Client: The target is a DUF6966 domain-containing protein from Gammaproteobacteria: MNRYESAVLILEEMATLLDMAGIQGWAESLRRVGSYNESEASVLYNTVLGMYGGSGSLSDIVLYHNGELLKEENNKFDELRSKLYLLCR

The starting nanobody, numbered sequentially along its chain, is: QVKLEESGGGSVQTGGSLRLTCAASGRPLSDYAVGWFRQAPGKEREFVSGIIRSGRKAGYADSVKGRFTISRDNAKNTVDLQMNSLKPEDTAIYYCAANRELILSDEPEEYDYWGQGTQVTVSS

Predicted starting complex, target first:
């Protein structure tokens, strides 16, 4: 798998975790960015990088369900978030 | 523990089609990302295709893009690989593998559970 394919797969896995936590707006945003085709990969990478940092960014997300912290899901989300950043930078 | 078994291998001529099935028992395959790998004589095991847990996205090796399609059937607890336009270069033992992590990987070392393999032979 190449860089573009890996990024698209990570975006969908992160979106699935966001759905489980009821964070539908972010899940939709990640899936929309993941729909760029391979010829648009530079746009995908730059759009994703713009989601990191700052208050209310992708970096600030913590996963809860019914008020309870989703420990395992947060650990996986943290790993995916880090890998995605490294792929897109 | 999940147990994996491949089926559907066999011999076909160049241009033919085969459908491989990875059947799981012991655990729902929906808990896993699933990959197909292959190993030709004298070569390293290589990634062919994989599908994430949700089934929404799949990855393919460049050599099989447009010819192979991976699909997931959670009701049957299976993952299939439809192989069309087969070439002699596709001759190999095909393995399915499962990864409990959410990340689909093209590295064999990332997979915890493996089937026994099924032979695919494509003649000229």
């Amino acid at each position: 798998m190449n860089r573009y394919e890996s990024a698209v797969l990570i975006l969908e896995e992160m979106a699935t975790l966001l759905d489980m936590a009821g964070i539908q707006g972010w899940a939709e945003s990640l899936r929309r960015v993941g729909s760029y085709n391979e010829s648009e990969a530079s746009v995908l990478y730059n759009t994703v990088l713009g989601m990191y940092g700052g208050s209310g960014s992708l970096s600030d997300i913590v996963l809860y369900h019914n008020g309870e912290l989703l420990k395992e899901e947060n650990n996986k989300f943290d790993e995916l978030r880090s890998k995605l950043y490294l792929l897109c930078r | 523990q999940v147990k994996l078994e491949e089926s559907g291998g066999g011999s076909v001529q160049t241009g033919g089609s085969l459908r491989l099935t990875c059947a799981a028992s012991g655990r729902p395959l929906s808990d896993y990302a699933v990959g197909w790998f292959r190993q030709a004589p004298g070569k390293e095991r290589e990634f062919v295709s994989g599908i994430i847990r949700s089934g929404r996205k799949a990855g393919y090796a460049d050599s099989v893009k447009g010819r192979f399609t991976i699909s997931r059937d959670n009701a049957k607890n299976t993952v299939d690989l439809q192989m069309n336009s087969l070439k002699p270069e596709d001759t190999a033992i095909y393995y399915c593998a499962a990864n409990r992590e959410l990340i689909l990987s093209d590295e064999p070392e990332e997979y915890d559970y493996w089937g026994q393999g099924t032979q695919v032979t494509v003649s000229s």

All structures and binding effects here are computed, and none is measured.

The first round makes p.Ile52Tyr in the nanobody's CDR2. What happens?

Consultant: Predicted binding is weaker. Neither the start nor this variant has a reliable placement on the target, so contacts cannot say why the larger, aromatic side chain fares worse.

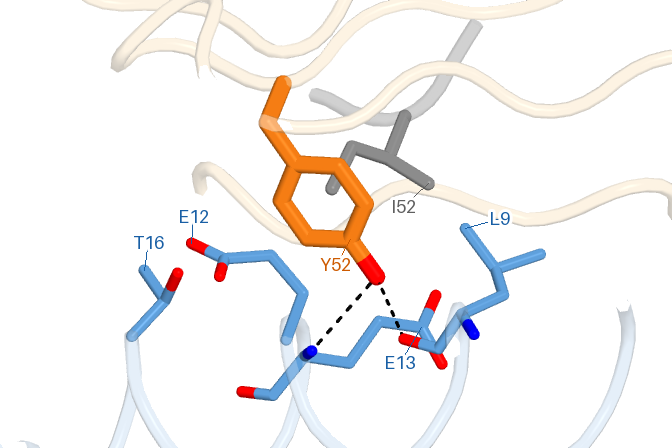
The p.Ile52Tyr site with target Leu9, Glu12, Glu13 and Thr16; in close-ups the old side chain is gray, the new one orange and target residues blue. The close-ups each come from a single predicted structure, whose polar contacts are dashed; the description keeps to bonds found in a majority of the models.

Client: What about p.Glu101Asp/p.Asp106Tyr, both in CDR3?

Consultant: The pair is predicted to bind more weakly. One acid is shortened and another becomes aromatic, but the docking stays uncertain and their effects cannot be separated.

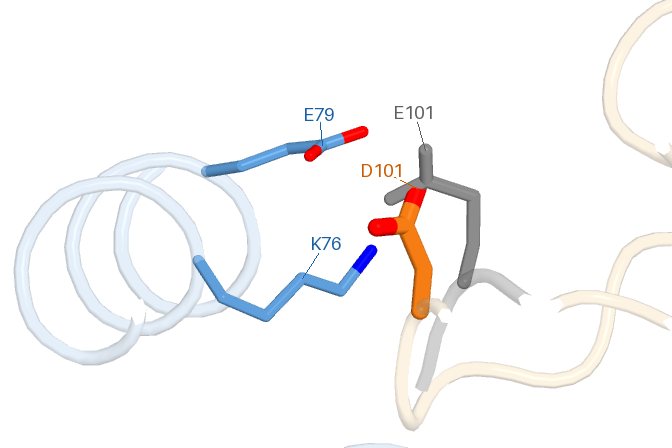
The p.Glu101Asp replacement with target Lys76 and Glu79.

Client: And p.Lys57Val in CDR2?

Consultant: This also weakens predicted binding. A long, positively charged side chain gives way to a short, nonpolar one, with no trustworthy contacts to explain the loss.

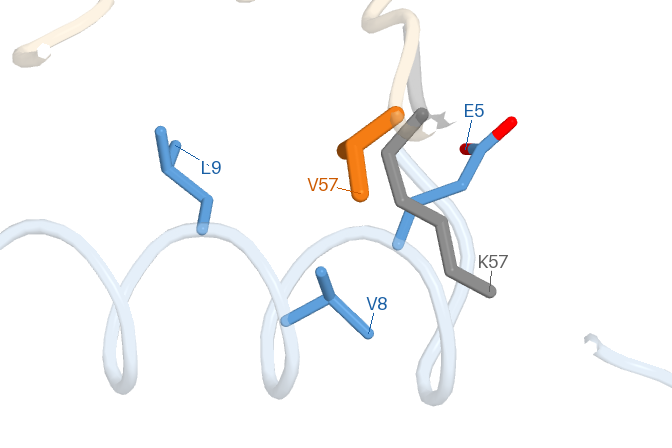
The p.Lys57Val site with target Glu5, Val8 and Leu9, the old binder laid onto the new pose.

Client: How does p.Leu104Arg in CDR3 fare?

Consultant: It is predicted to bind more weakly. Arginine adds length and charge at a hydrophobic position, though what it faces is unresolved.

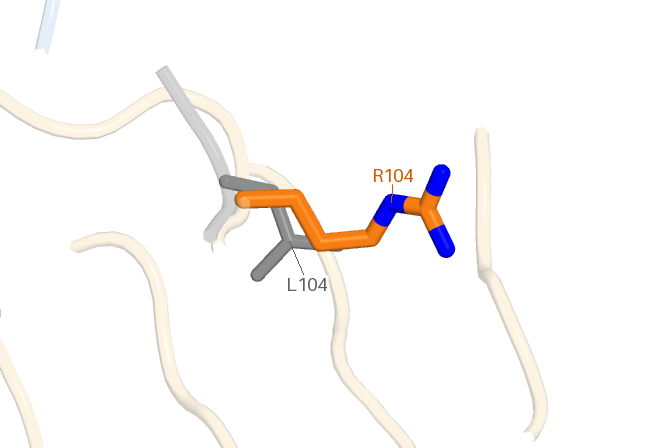
The p.Leu104Arg site, the old binder laid onto the new pose, with no target residue near enough to draw.

Client: Next is p.Ile103Met/p.Leu104Phe, in the same loop.

Consultant: Predicted binding is weaker again. Both positions stay hydrophobic while changing shape. No dependable binding mode emerges, and either replacement could be responsible.

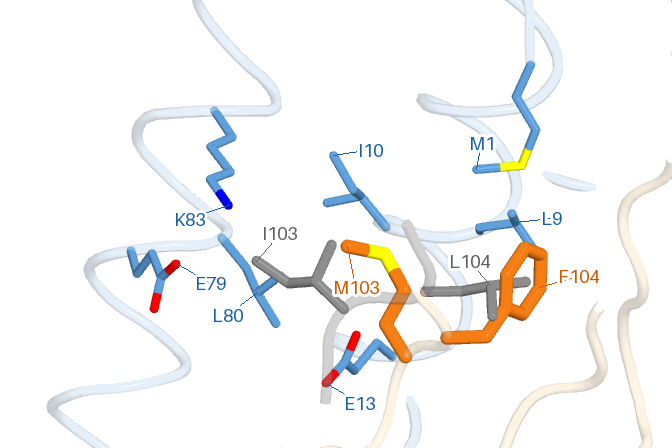
The p.Ile103Met/p.Leu104Phe pair with target residues including Met1, Leu9, Leu80 and Lys83.

Client: What does p.Leu102Val do, also in CDR3?

Consultant: Predicted binding is about the same. The shorter side chain seems tolerated, but the nanobody's placement remains unsettled.

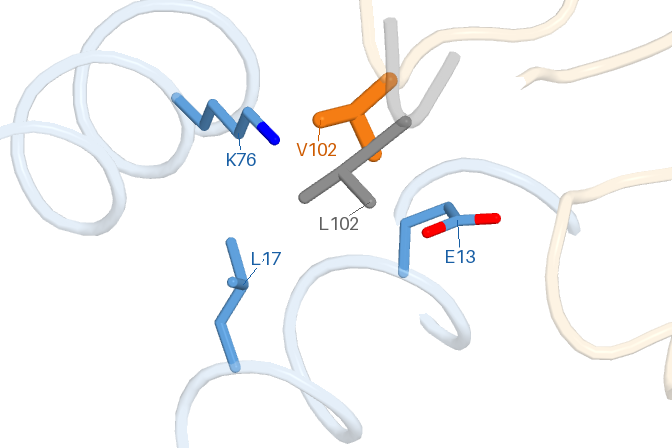
The p.Leu102Val replacement with target Glu13, Leu17 and Lys76.

Client: And p.Leu104Trp?

Consultant: That variant is predicted to bind more weakly. Contacts are still unreliable, but with arginine also faring poorly, position 104 may dislike large side chains.

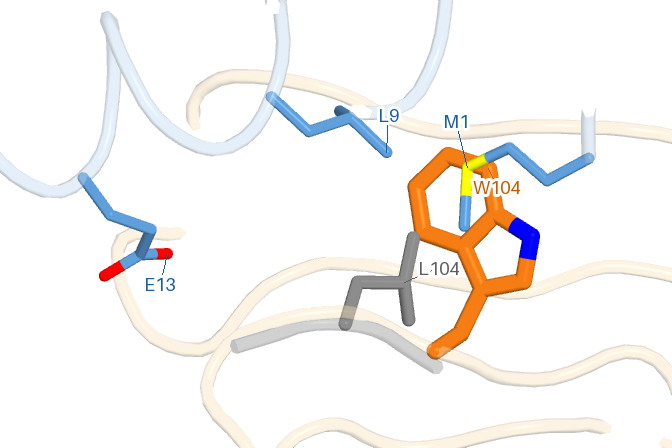
The p.Leu104Trp replacement with target Met1, Leu9 and Glu13.

Client: What comes of p.Leu102Ile?

Consultant: Predicted binding is essentially unchanged. The model does now place the nanobody, with its Ile102 against target Glu13 and Lys76, but that brings no clear gain. The starting design remains the current lead.

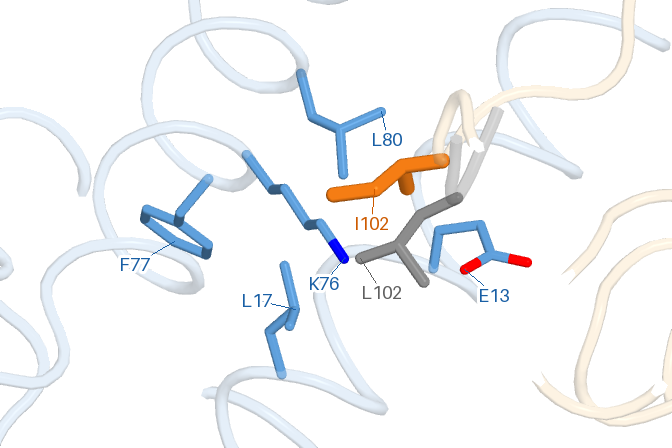
The p.Leu102Ile replacement with target residues including Glu13, Leu17 and Lys76.

Client: The next round is p.Leu104Val.

Consultant: It is predicted to bind more tightly and becomes the current lead. Where the leucine version had no settled position, the nanobody's Val104 rests against target Met1 and Leu9. A compact hydrophobic side chain plausibly fits this nonpolar patch better than leucine, arginine or tryptophan.

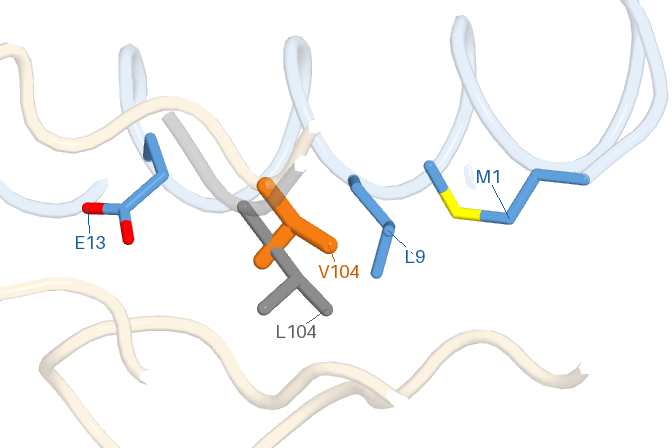
The p.Leu104Val replacement with target Met1, Leu9 and Glu13.

Client: With Val104 in place, what about p.Ile103Val?

Consultant: Predicted binding hardly moves. The nanobody's Ile103 touches target Leu80 and Lys83, while valine reaches only Leu80. The Lys83 contact therefore looks dispensable. The current lead keeps isoleucine.

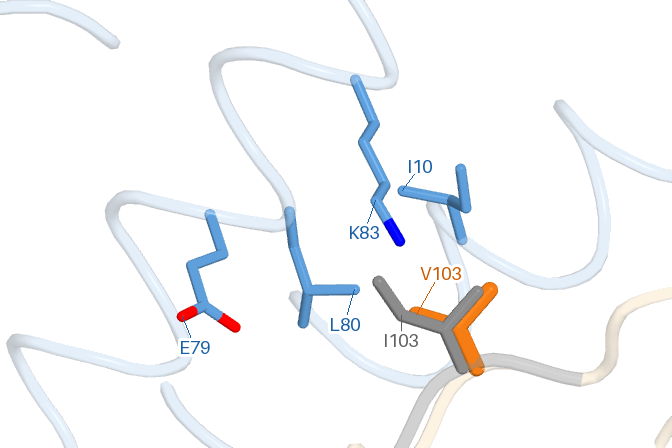
The p.Ile103Val replacement with target Ile10, Glu79, Leu80 and Lys83.

Client: And p.Leu102Asp/p.Asp106Tyr?

Consultant: Predicted binding is far weaker. In the current lead, Leu102 lies against target Lys76, and Asp106 hydrogen-bonds to the backbone of target Met1. The variant has no reliable placement. Losing that hydrogen bond or introducing an acid near target Glu13 could each hurt, but this round cannot distinguish them.

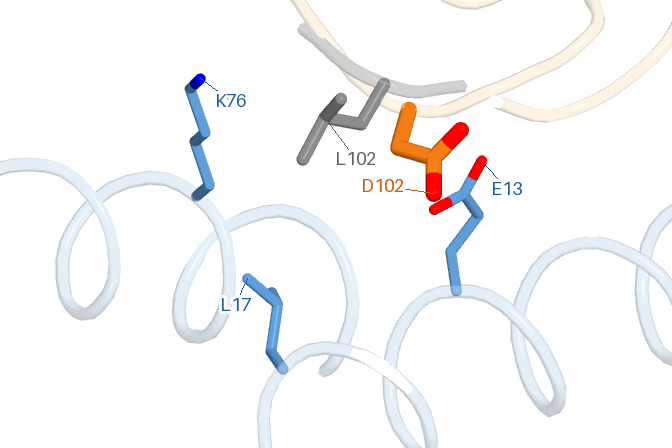
The p.Leu102Asp site with target Glu13, Leu17 and Lys76, the variant laid onto the earlier design's pose.

Client: How about p.Leu102Lys/p.Ile103Phe?

Consultant: This pair is predicted to bind more weakly. The docking turns uncertain, so the contacts of Leu102 with target Lys76 and of Ile103 with target Leu80 and Lys83 have no dependable successors. Repulsion from Lys76 or crowding by the ring are both possible, and neither is isolated.

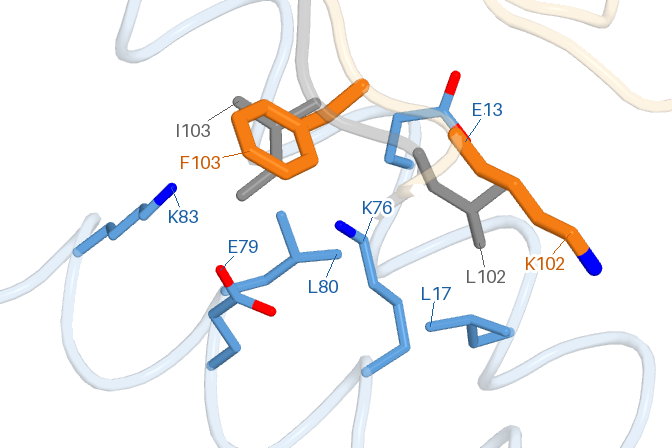
The p.Leu102Lys/p.Ile103Phe pair with target residues including Glu13, Lys76, Leu80 and Lys83.

Client: Now p.Ile52Thr/p.Leu102Ile, spanning CDR2 and CDR3.

Consultant: It is predicted to bind far more tightly, and both replacements join Val104 in the current lead. Thr52 touches target Leu9, Glu12 and Glu13, just as isoleucine did, while Ile102 keeps target Lys76 and adds Leu17.

Nearby, the nanobody's Arg53 gains a salt bridge to target Glu13, Ser54 a hydrogen bond to target Glu12, and Arg56 a contact with target Arg31. Its Lys57 lets go of target Leu9, and Ile103 of target Lys83.

Client: Which replacement accounts for that?

Consultant: A smaller, more polar threonine may let CDR2 settle against the two glutamates. However, it is never tested alone, and the neutral result for Ile102 comes from a background without Val104, so the credit stays with the pair.

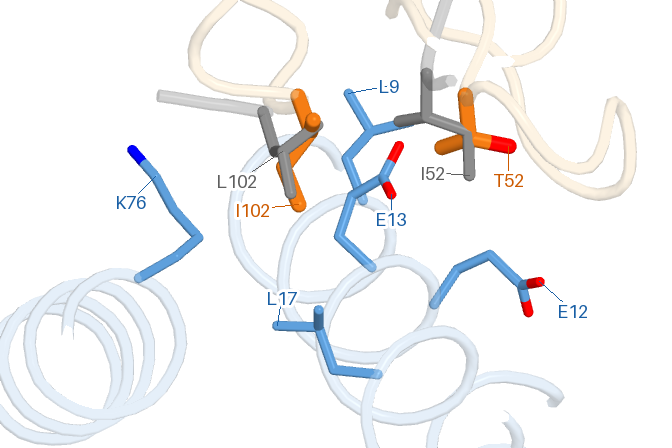
The p.Ile52Thr/p.Leu102Ile pair with target Leu9, Glu12, Glu13, Leu17 and Lys76.

Client: What does p.Glu101Trp do?

Consultant: It makes predicted binding far weaker. The nanobody's Glu101 lies against target Lys76, forming a salt bridge and a backbone hydrogen bond, although it sits close to the like charge of target Glu79. Tryptophan loses all of this and touches target Glu72 instead, while Thr52 parts from target Leu9. The bulky ring may be shifting the nanobody's fit.

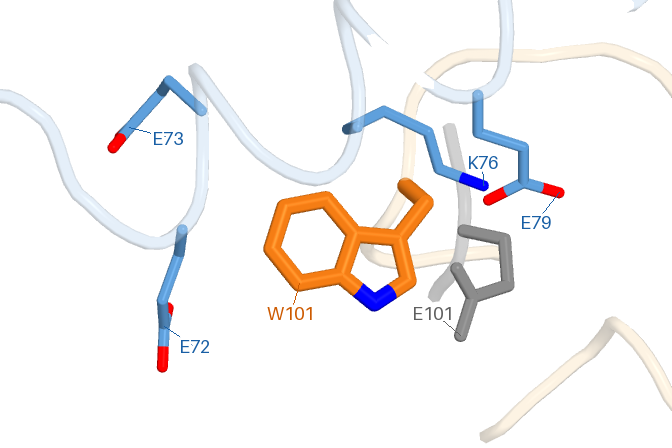
The p.Glu101Trp replacement with target Glu72, Glu73, Lys76 and Glu79.

Client: And p.Val104Phe?

Consultant: The variant is predicted to bind far more weakly. Valine touches target Met1 and Leu9, whereas phenylalanine keeps only Leu9. Framework Phe47 also loses target Met1, and Thr52 loses target Leu9 and Glu12. The nanobody's Ile102 picks up target Glu13 and Thr16, but its Glu101 comes unfavorably close to that same Glu13. The ring seems to pry the interface out of position, consistent with limited room at 104.

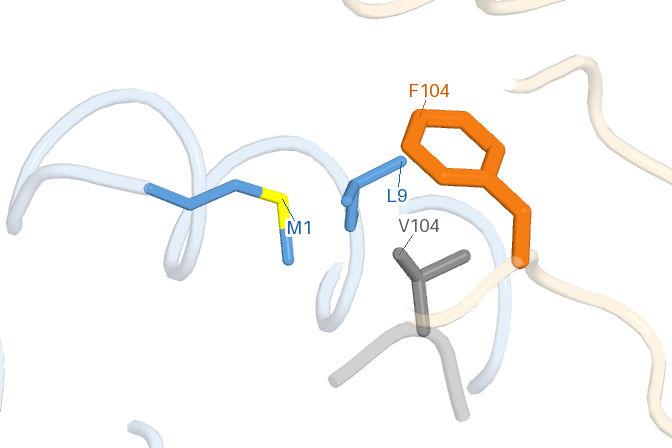
The p.Val104Phe replacement with target Met1 and Leu9.

Client: What about a charge reversal, p.Glu101Lys?

Consultant: Predicted binding stays about level, and the current lead stands. Lysine makes no lasting contact with the target, giving up glutamate's bonds to target Lys76 but also its repulsion from target Glu79. These may offset each other. The salt bridge is thus not essential, which suggests that tryptophan's problem is its bulk or shape.

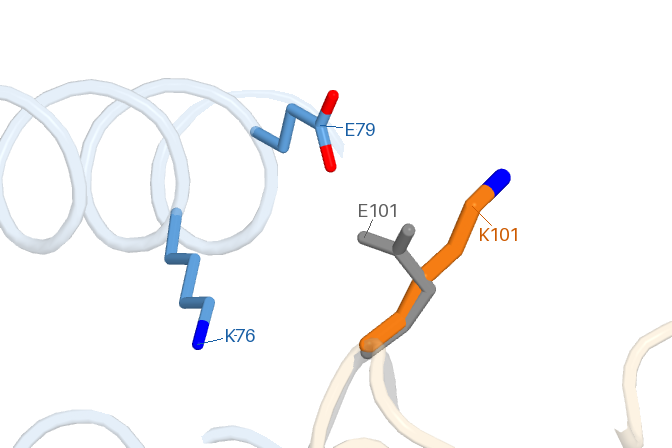
The p.Glu101Lys replacement with target Lys76 and Glu79.

Client: Then p.Arg53Gly/p.Lys57Arg, in CDR2?

Consultant: Predicted binding is much weaker. In the current lead, Arg53 holds target Glu13 through a salt bridge and a backbone hydrogen bond. Lys57 lies along target Val8 and Glu12 and hydrogen-bonds to the backbone of target Gly34. The variant cannot be placed reliably. Glycine removes the charge pairing and may loosen the loop, but Arg57 could contribute too.

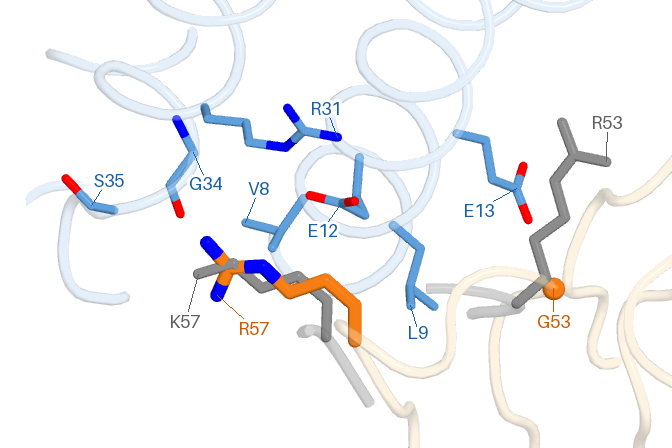
The p.Arg53Gly/p.Lys57Arg pair with target residues including Val8, Glu12, Glu13 and Gly34.

Client: And p.Ile102Gly?

Consultant: It is predicted to bind more tightly and becomes the current lead. Isoleucine rests on target Leu17 and Lys76, while glycine only grazes target Glu13. The nanobody's Arg53 now lies against target Glu13 and Thr16, though it loses its backbone hydrogen bond and nears the like charge of target Lys76. Thr52 also leaves target Glu13. Removing the side chain may make room for Arg53 or relax CDR3, but the contacts alone do not settle why it helps.

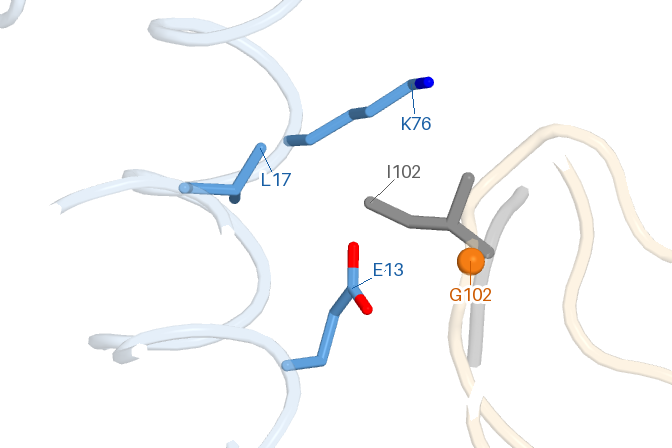
The p.Ile102Gly replacement with target Glu13, Leu17 and Lys76.

Client: Which design is best overall?

Consultant: The one carrying p.Ile52Thr/p.Leu102Gly/p.Leu104Val. It is predicted to bind far more tightly than the start, with a confidently modelled interface. Its sequence is: QVKLEESGGGSVQTGGSLRLTCAASGRPLSDYAVGWFRQAPGKEREFVSGITRSGRKAGYADSVKGRFTISRDNAKNTVDLQMNSLKPEDTAIYYCAANREGIVSDEPEEYDYWGQGTQVTVSS

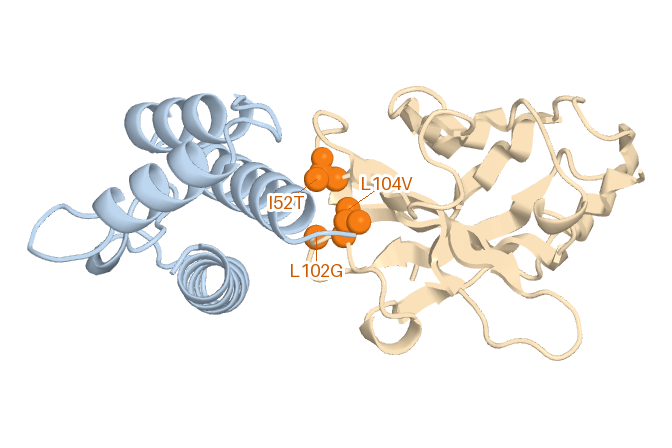
The whole final complex, target pale blue and nanobody pale orange, with side chains that differ from the start as orange spheres.

Client: So what does this target want from a binder?

Consultant: The predictions favor compact hydrophobic side chains on its nonpolar patches and polar or basic ones facing its glutamates. In CDR3, Val104 covers target Met1 and Leu9, and isoleucine or valine at 103 meets target Leu80. The nanobody's Asp106 and Phe47 also hold target Met1, while the backbone of its Arg100 bonds to target Lys76. Glycine is favored at 102, and 101 accepts glutamate or lysine.

In CDR2, a small threonine at 52 sits on target Leu9 and Glu12. Arg53 pairs with target Glu13, Ser54 and Arg56 engage target Glu12, and Lys57 reaches the backbone of target Gly34. Framework Tyr60 and Lys65 bond to target Glu5. Most of these supporting residues are never varied alone, so their roles are inferred from the model.

The predictions disfavor large side chains at 104, tryptophan at 101, tyrosine at 52 and valine at 57. Charges at 102, tyrosine at 106 and losing Arg53 also warrant caution, though they appear only in paired replacements. Here, making room tends to serve predicted binding better than adding bulk.